User: The target is the beta subunit of a bacterial C-deglycosylation enzyme.

Target sequence: MLPDQIIEPDTLRTDDGRVSVSIRIPWYRALPLSSVSQVGLDIDGHQVPNESIVWRTAHGERYALDELPPRHDKWWFVLDSAVLEGDLPPLAEADEHEVHVVIGLYIPYVPAADGAPLVLEQDRKTMKLEAAA

Starting nanobody, numbered sequentially along its chain: QVQLVESGGGLVQPGGSLRLSCAASGFTSSFDLMHWVRQAPGKGPEWIATIGNNGGTIYADSTKGRFTISRDNAKNTLYLQMTSLKPEDTALYYCARQEIDWEEYYPSYYRGPGTQVTVSS

In silico complex, binder last:
């Protein structure tokens, strides 16, 4: 369980009606992308629509969220940043914005009482919105 | 107010099939994992399957290959297609929803009252 270690600070960006933020794996070792079972992104209390979210790997590969489940062949390493990019939601009129990320990981060796073998982690950070370079 | 309501249970012979439904209403968050869980008389709950918000599915070994979880987001409905049913599948089947609320630090867990499935000759 690695809460509060997902969102990379100062990475909230906007470009052409899209918003992006960089994230790190909330697990102590690398996992395949097929382990990512839930992704959520909120900005200022407004959800970025899941269907608009594109996952970008550290190598520049791009996947819609529903393209992740079959990706047993691509790994998310501990030192690699991934980028969540999606449709820009309504923003508060402020210099800084609250970013909330939820990541669900399928980890088959984690015991669960009446739930799935899933680890659900979240992070919240406040940061400025920067225009893309 | 949030609500989960299961339907589609009943009495079925061994080898038969059933399709369970779970209607969800009142939920405002889209951060949701949906699960099917069953509880046989005198036993603890047993997780069966999960579907994530990315469409990914995960199955318990006991039901893998016989049960299929799916969801219809337009209807806010979760499904469990059960085939090749065995007497050991007799249980109360309920759906559960796990979500993180903007105002809550810990995930919220909701479950329905369940629908009974009885597999008997």

All structures and binding effects discussed here are computed, not measured.

In the binder, His35 of CDR1 grazes target Ala116 and Leu118, while Asn54 of CDR2 hydrogen-bonds to the target's Val36 backbone and rests against Ser37 and Leu65. Is the H35Q/N54Q variant a weaker or stronger partner for the target?

Advisor: Weaker, the predictions suggest, and no reliable binding pose emerges. The longer glutamine at 54 may overshoot the backbone that asparagine reaches, but either mutation could be responsible. The starting design remains the template, the best design so far.

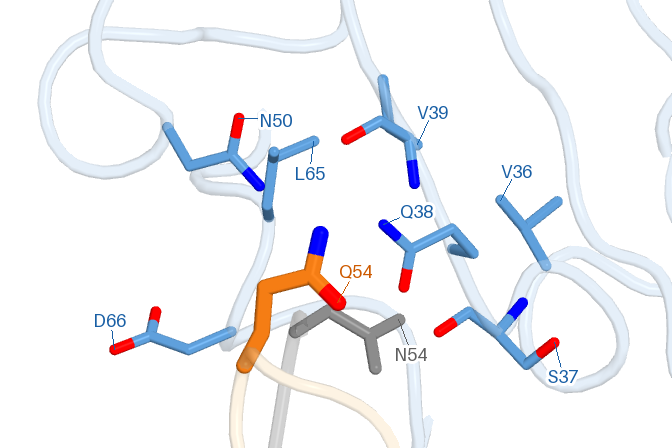
N54Q, with the old side chain in gray and the new in orange, near target Val36, Ser37 and Leu65 in blue. Dashes in these pictures mark polar contacts in a single prediction; the text follows the consensus of the predictions, so the two can differ.

User: Binder Phe31 lies against target Gly40, Asp42, Gln47 and Val102, and binder Asn53 contacts target Gln38 and hydrogen-bonds to the Val39 backbone. Does the F31K/N53S variant bind more tightly than the template?

Advisor: No, it is predicted to bind less tightly, with its placement uncertain. Lysine lacks a flat ring to cover the target strand, and serine may be too short for the backbone bond.

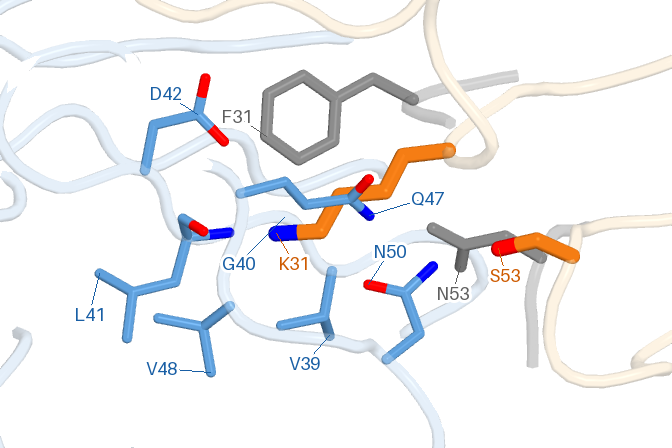
F31K/N53S overlaid on the template's pose, near target Val39, Gly40, Asp42 and Gln47.

User: Gly52 in the binder's CDR2 just brushes target Ser37. Any binding penalty from G52L?

Advisor: Yes, a predicted penalty, and no convincing complex. Leucine may not fit so close to the strand, or the loop may need glycine's backbone flexibility.

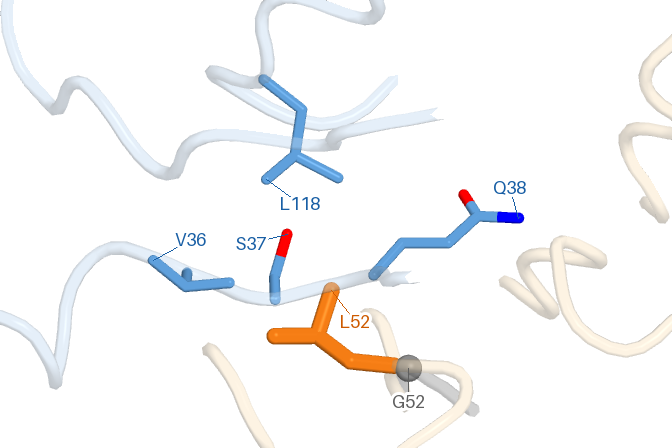
G52L placed on the template's pose, beside target Ser37, Gln38 and Leu118.

User: Back to binder Asn54, which meets target Val36, Ser37 and Leu65. Is N54T likely to make the binder stickier?

Advisor: Yes, it is predicted to be far stickier, and this variant becomes the template. Thr54 hydrogen-bonds to the target's Ser37 backbone through both its own backbone and its side chain, and nestles against Ser37, Leu65 and Pro69. The backbone of binder Asn53 also gains bonds to target Ser37 and Gln38. Threonine's compact branch probably lets CDR2 settle along the strand, offering a hydroxyl to the backbone and a methyl to the nonpolar patch nearby.

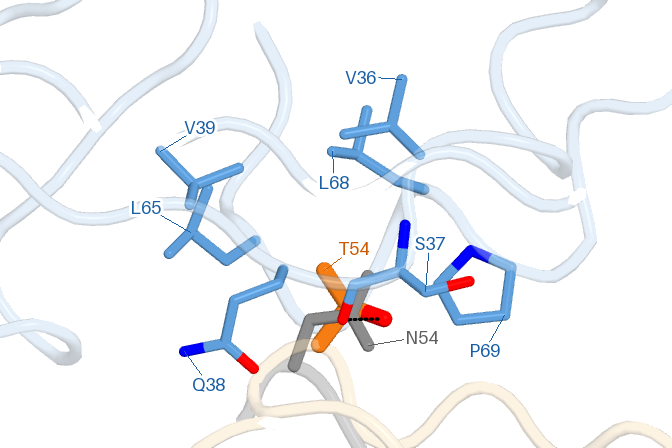
N54T among target Ser37, Gln38, Leu65 and Pro69.

User: Binder Asn53 and Thr54 now bond to the target strand from Ser37 to Val39. Relative to the template, would N53Y/T54Q be expected to raise or lower binding?

Advisor: Lower it sharply, most likely. The variant has no dependable pose. Both side chains grow, which could push CDR2 beyond hydrogen-bonding distance of the strand.

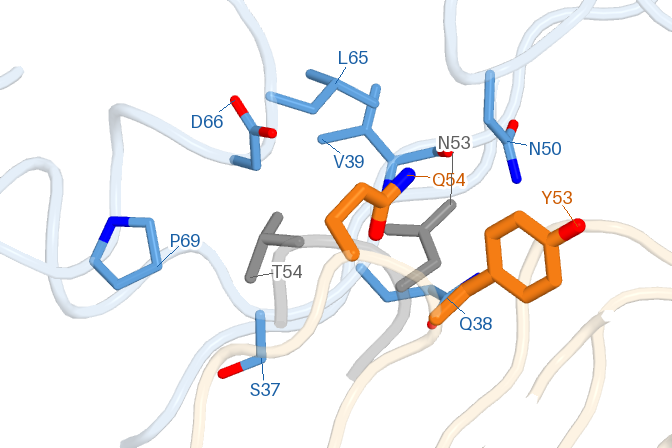
N53Y/T54Q overlaid on the template's pose, near target Ser37, Val39 and Leu65.

User: Ile58 in the binder's CDR2 leans on target Tyr106 and Leu118. How does the I58F variant fare compared with the template?

Advisor: It fares far worse in the predictions, which leave its contacts unresolved. The larger, rigid ring may be hard to accommodate in this template.

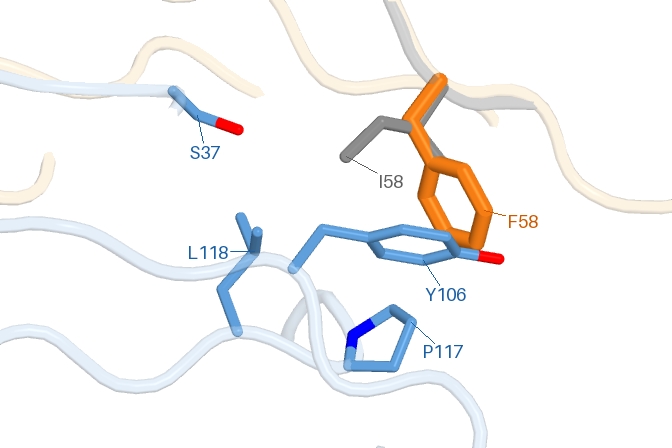
I58F placed on the template's pose, near target Ser37, Tyr106 and Leu118.

User: Trp102 in the binder's CDR3 covers target Asp42, Asp44, Gly45, Glu98 and His100, and its backbone bonds to Arg124. Is the W102D variant a weaker or stronger partner?

Advisor: Much weaker, by prediction, with no settled binding mode. Aspartate gives up a broad packing surface and would put a negative charge among acidic target residues, which probably repel it.

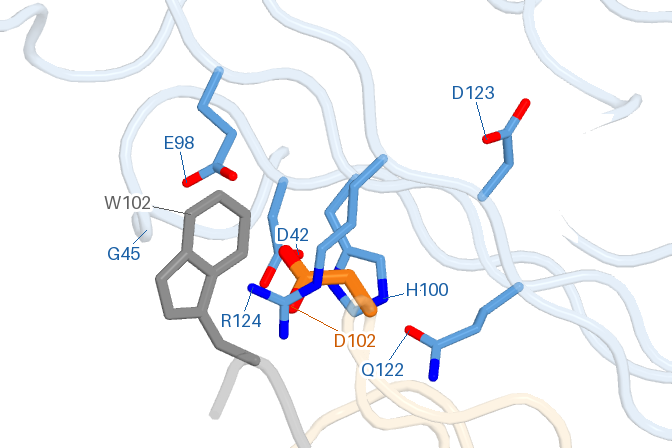
W102D overlaid on the template's pose, near target Asp42, Glu98 and His100.

User: In this template, binder Phe31 only skims target Gln38, while binder Ile100 sits against target Val102, Leu120 and Gln122. Does F31L/I100D bind more tightly?

Advisor: No, its computed binding is far looser, and it cannot be placed reliably. Burying a charge against valine and leucine is a plausible cause, although F31L may contribute.

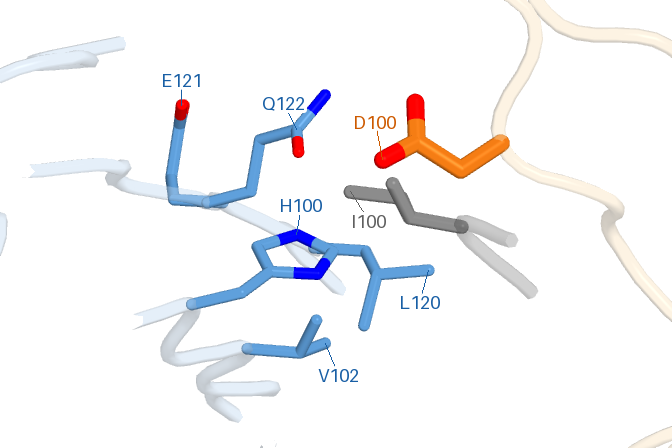
I100D placed on the template's pose, facing target Val102, Leu120 and Gln122.

User: Binder Asn53 holds target Ser37, Gln38 and Val39, and binder Trp102 covers the patch around target Asp42 and His100. Any penalty from N53Y/W102S?

Advisor: Yes, a large predicted penalty, without a trustworthy pose. Tyrosine may crowd the strand while serine leaves the patch uncovered, but their effects cannot be separated.

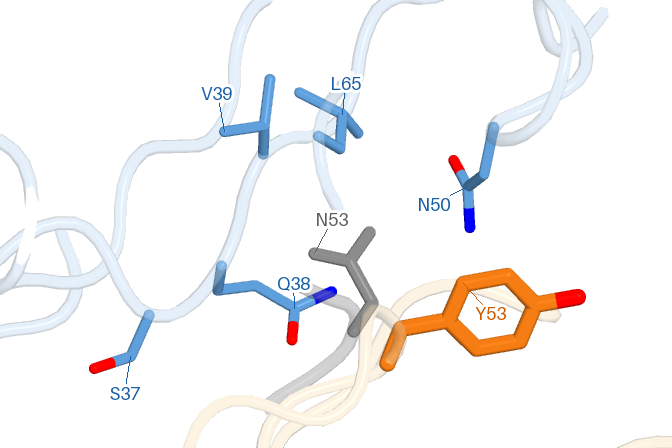
N53Y overlaid on the template's pose, beside target Ser37, Gln38 and Val39.

User: Binder Ile58 contacts target Tyr106 and Leu118, and Glu103 in CDR3 hardly reaches target Arg124. Is I58F/E103D likely to make the binder stickier?

Advisor: Yes, it is expected to be stickier, and both mutations join the template. Phe58 lies against target Ser37 and Tyr106, while Asp103 stays marginal to Arg124. Binder Phe31 gains contact with target Leu41 and Gln47, and binder Thr54 bonds to the target's Val36 backbone.

Since I58F alone fares far worse on the same template, E103D evidently changes how the ring is tolerated. Its slight contact does not explain how, and its effect without Phe58 is unknown.

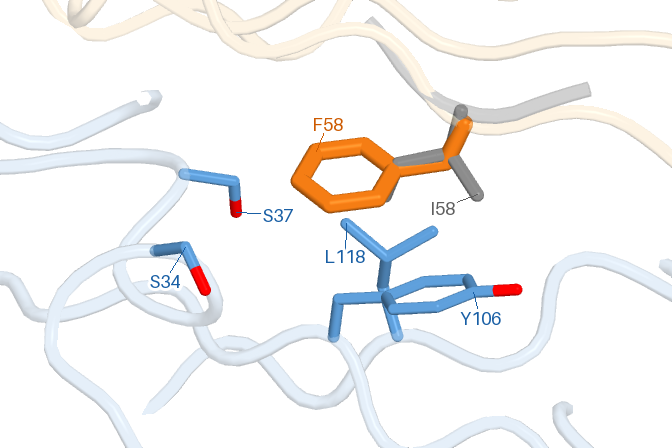
I58F near target Ser34, Ser37, Tyr106 and Leu118.

User: The binder's own Tyr106 and Pro107, in CDR3, lightly touch target Gln122 and Leu120, respectively. Would Y106K/P107E be expected to raise or lower binding?

Advisor: Raise it, most likely, so the pair is carried forward. The new residues touch the target just as lightly. Elsewhere, binder Leu33 gains target Leu120, and binder His35 and Phe58 gain target Leu118. The binder loses Phe31's contact with target Leu41, Thr54's bond to target Val36 and Trp102's bond to target Arg124. The benefit may be indirect, with charged residues suiting exposed positions and the removal of proline letting CDR3 resettle.

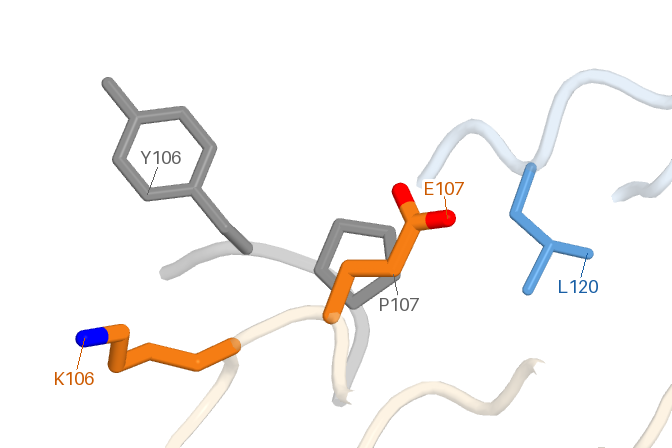
Y106K/P107E shown with target Leu120.

User: Asp32 in the binder's CDR1 makes only glancing contact with target Gln38. How does the D32T variant fare?

Advisor: About equally, in the predictions. Threonine's contact with Gln38 is just as slight, suggesting that neither side chain contributes much. The template keeps Asp32.

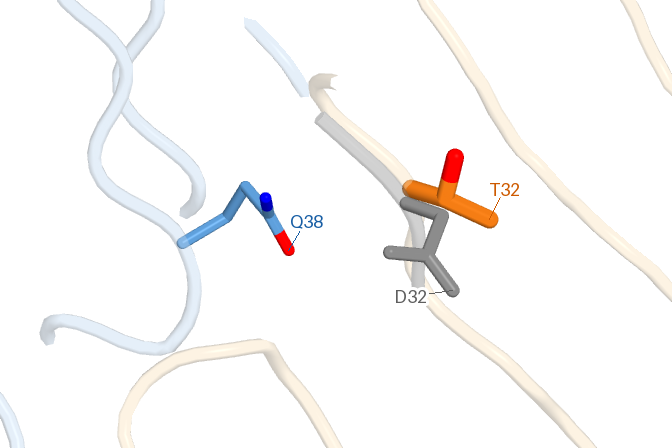
D32T beside target Gln38.

User: Binder Phe58 now meets target Ser37, Tyr106 and Leu118, and binder Trp102 rests on target Asp42 and His100. Is F58L/W102F a weaker or stronger partner?

Advisor: Far weaker, as modelled. Leu58 keeps target Tyr106 and reaches Pro117, but leaves Ser37 and Leu118. Phe102 retains target Asp42 and His100, adding Val102 and a backbone bond to Arg124. Among other shifts, binder Thr50 gains target Tyr106, while binder Leu33 and His35 lose target Ser37 and Leu118, respectively. The smaller side chains may fill their sites less snugly despite the new contacts, though neither can be singled out.

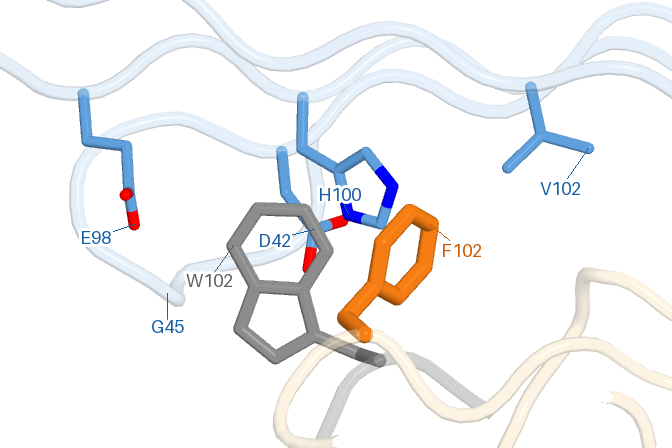
W102F near target Asp42, His100 and Val102.

User: Binder Tyr105 hydrogen-bonds to target Glu98 and Arg124, presses on His100 and Arg124, and bonds through its backbone to Gln122. Binder Tyr109 touches target Ala113 and both contacts and bonds to Asp114. Does Y105W/Y109D bind more tightly than the template?

Advisor: No, less tightly, according to the predictions. Trp105 rests only on target Gln122, and Asp109 makes no lasting contact. Binder Ser30 and Phe31 lose their hold on target Gln47, and Phe31 on Gly40, although Thr54 regains its bond to target Val36. Losing both tyrosine hydroxyls probably matters, and target Asp114 may repel the new aspartate.

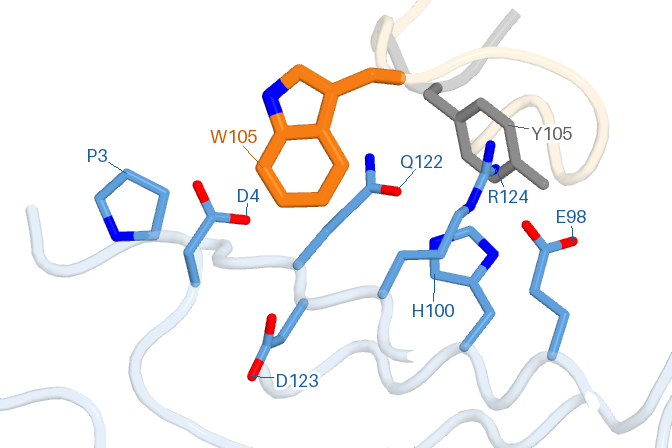
Y105W near target Glu98, His100, Gln122 and Arg124.

User: Binder Thr50 and Phe58 both contact target Leu118, with Phe58 also against target Ser37 and Tyr106. Any binding penalty from T50Y/F58Y?

Advisor: Yes, a heavy one is predicted, and no clear pose results. Two tyrosines may overfill the space around target Leu118, though either alone might do the damage.

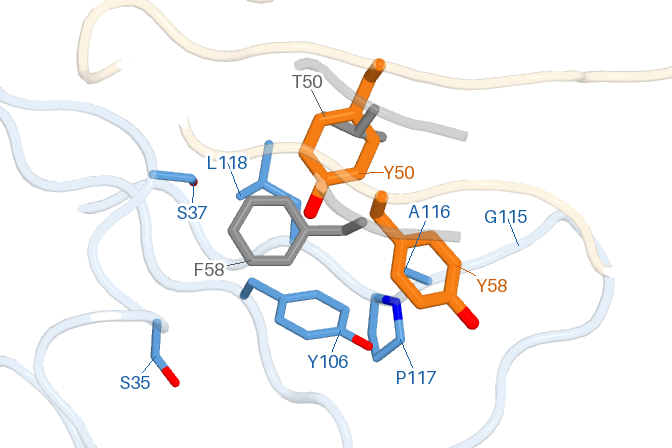
T50Y/F58Y overlaid on the template's pose, near target Ser37, Tyr106 and Leu118.

User: Which design comes out best, and what does this target want from a binder?

Advisor: The best carries N54T/I58F/E103D/Y106K/P107E. It is predicted to bind far better than the start, with a confidently modelled interface.

Its sequence: QVQLVESGGGLVQPGGSLRLSCAASGFTSSFDLMHWVRQAPGKGPEWIATIGNTGGTFYADSTKGRFTISRDNAKNTLYLQMTSLKPEDTALYYCARQEIDWDEYKESYYRGPGTQVTVSS

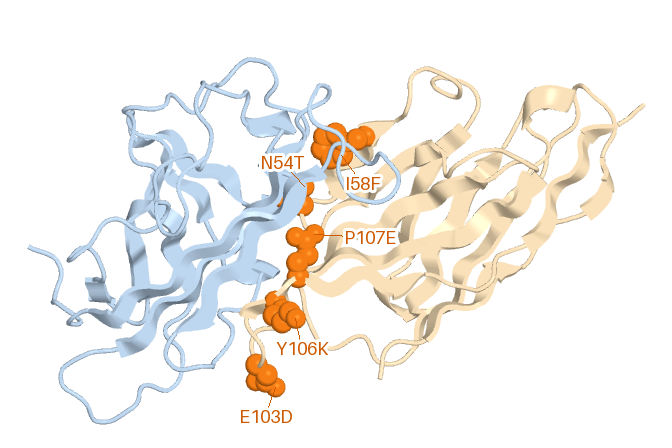
The final complex, with the target pale blue, the binder pale orange and the mutated side chains as orange spheres.

The predictions favor a compact CDR2 along the target's Ser37 to Val39 strand, with tiny Gly52, hydrogen-bonding Asn53 and, most clearly, short, branched Thr54. In CDR3, they favor nonpolar Ile100 against target Val102 and Leu120, broad Trp102 over target Asp42 and His100, and hydrogen-bonding tyrosines at 105 and 109. Binder Leu33, His35, Thr50 and Phe58 surround target Leu118, while framework residues, including Trp47 and Tyr94, hold the target's Asp114 loop.

They disfavor added bulk at binder positions 50 and 52 to 54, and aspartate at 100, 102 or 109, although much of that evidence comes from paired mutations. Charged residues are better tolerated on the fringe, at binder 103, 106 and 107. Context matters too, since Phe58 is favored only alongside Asp103.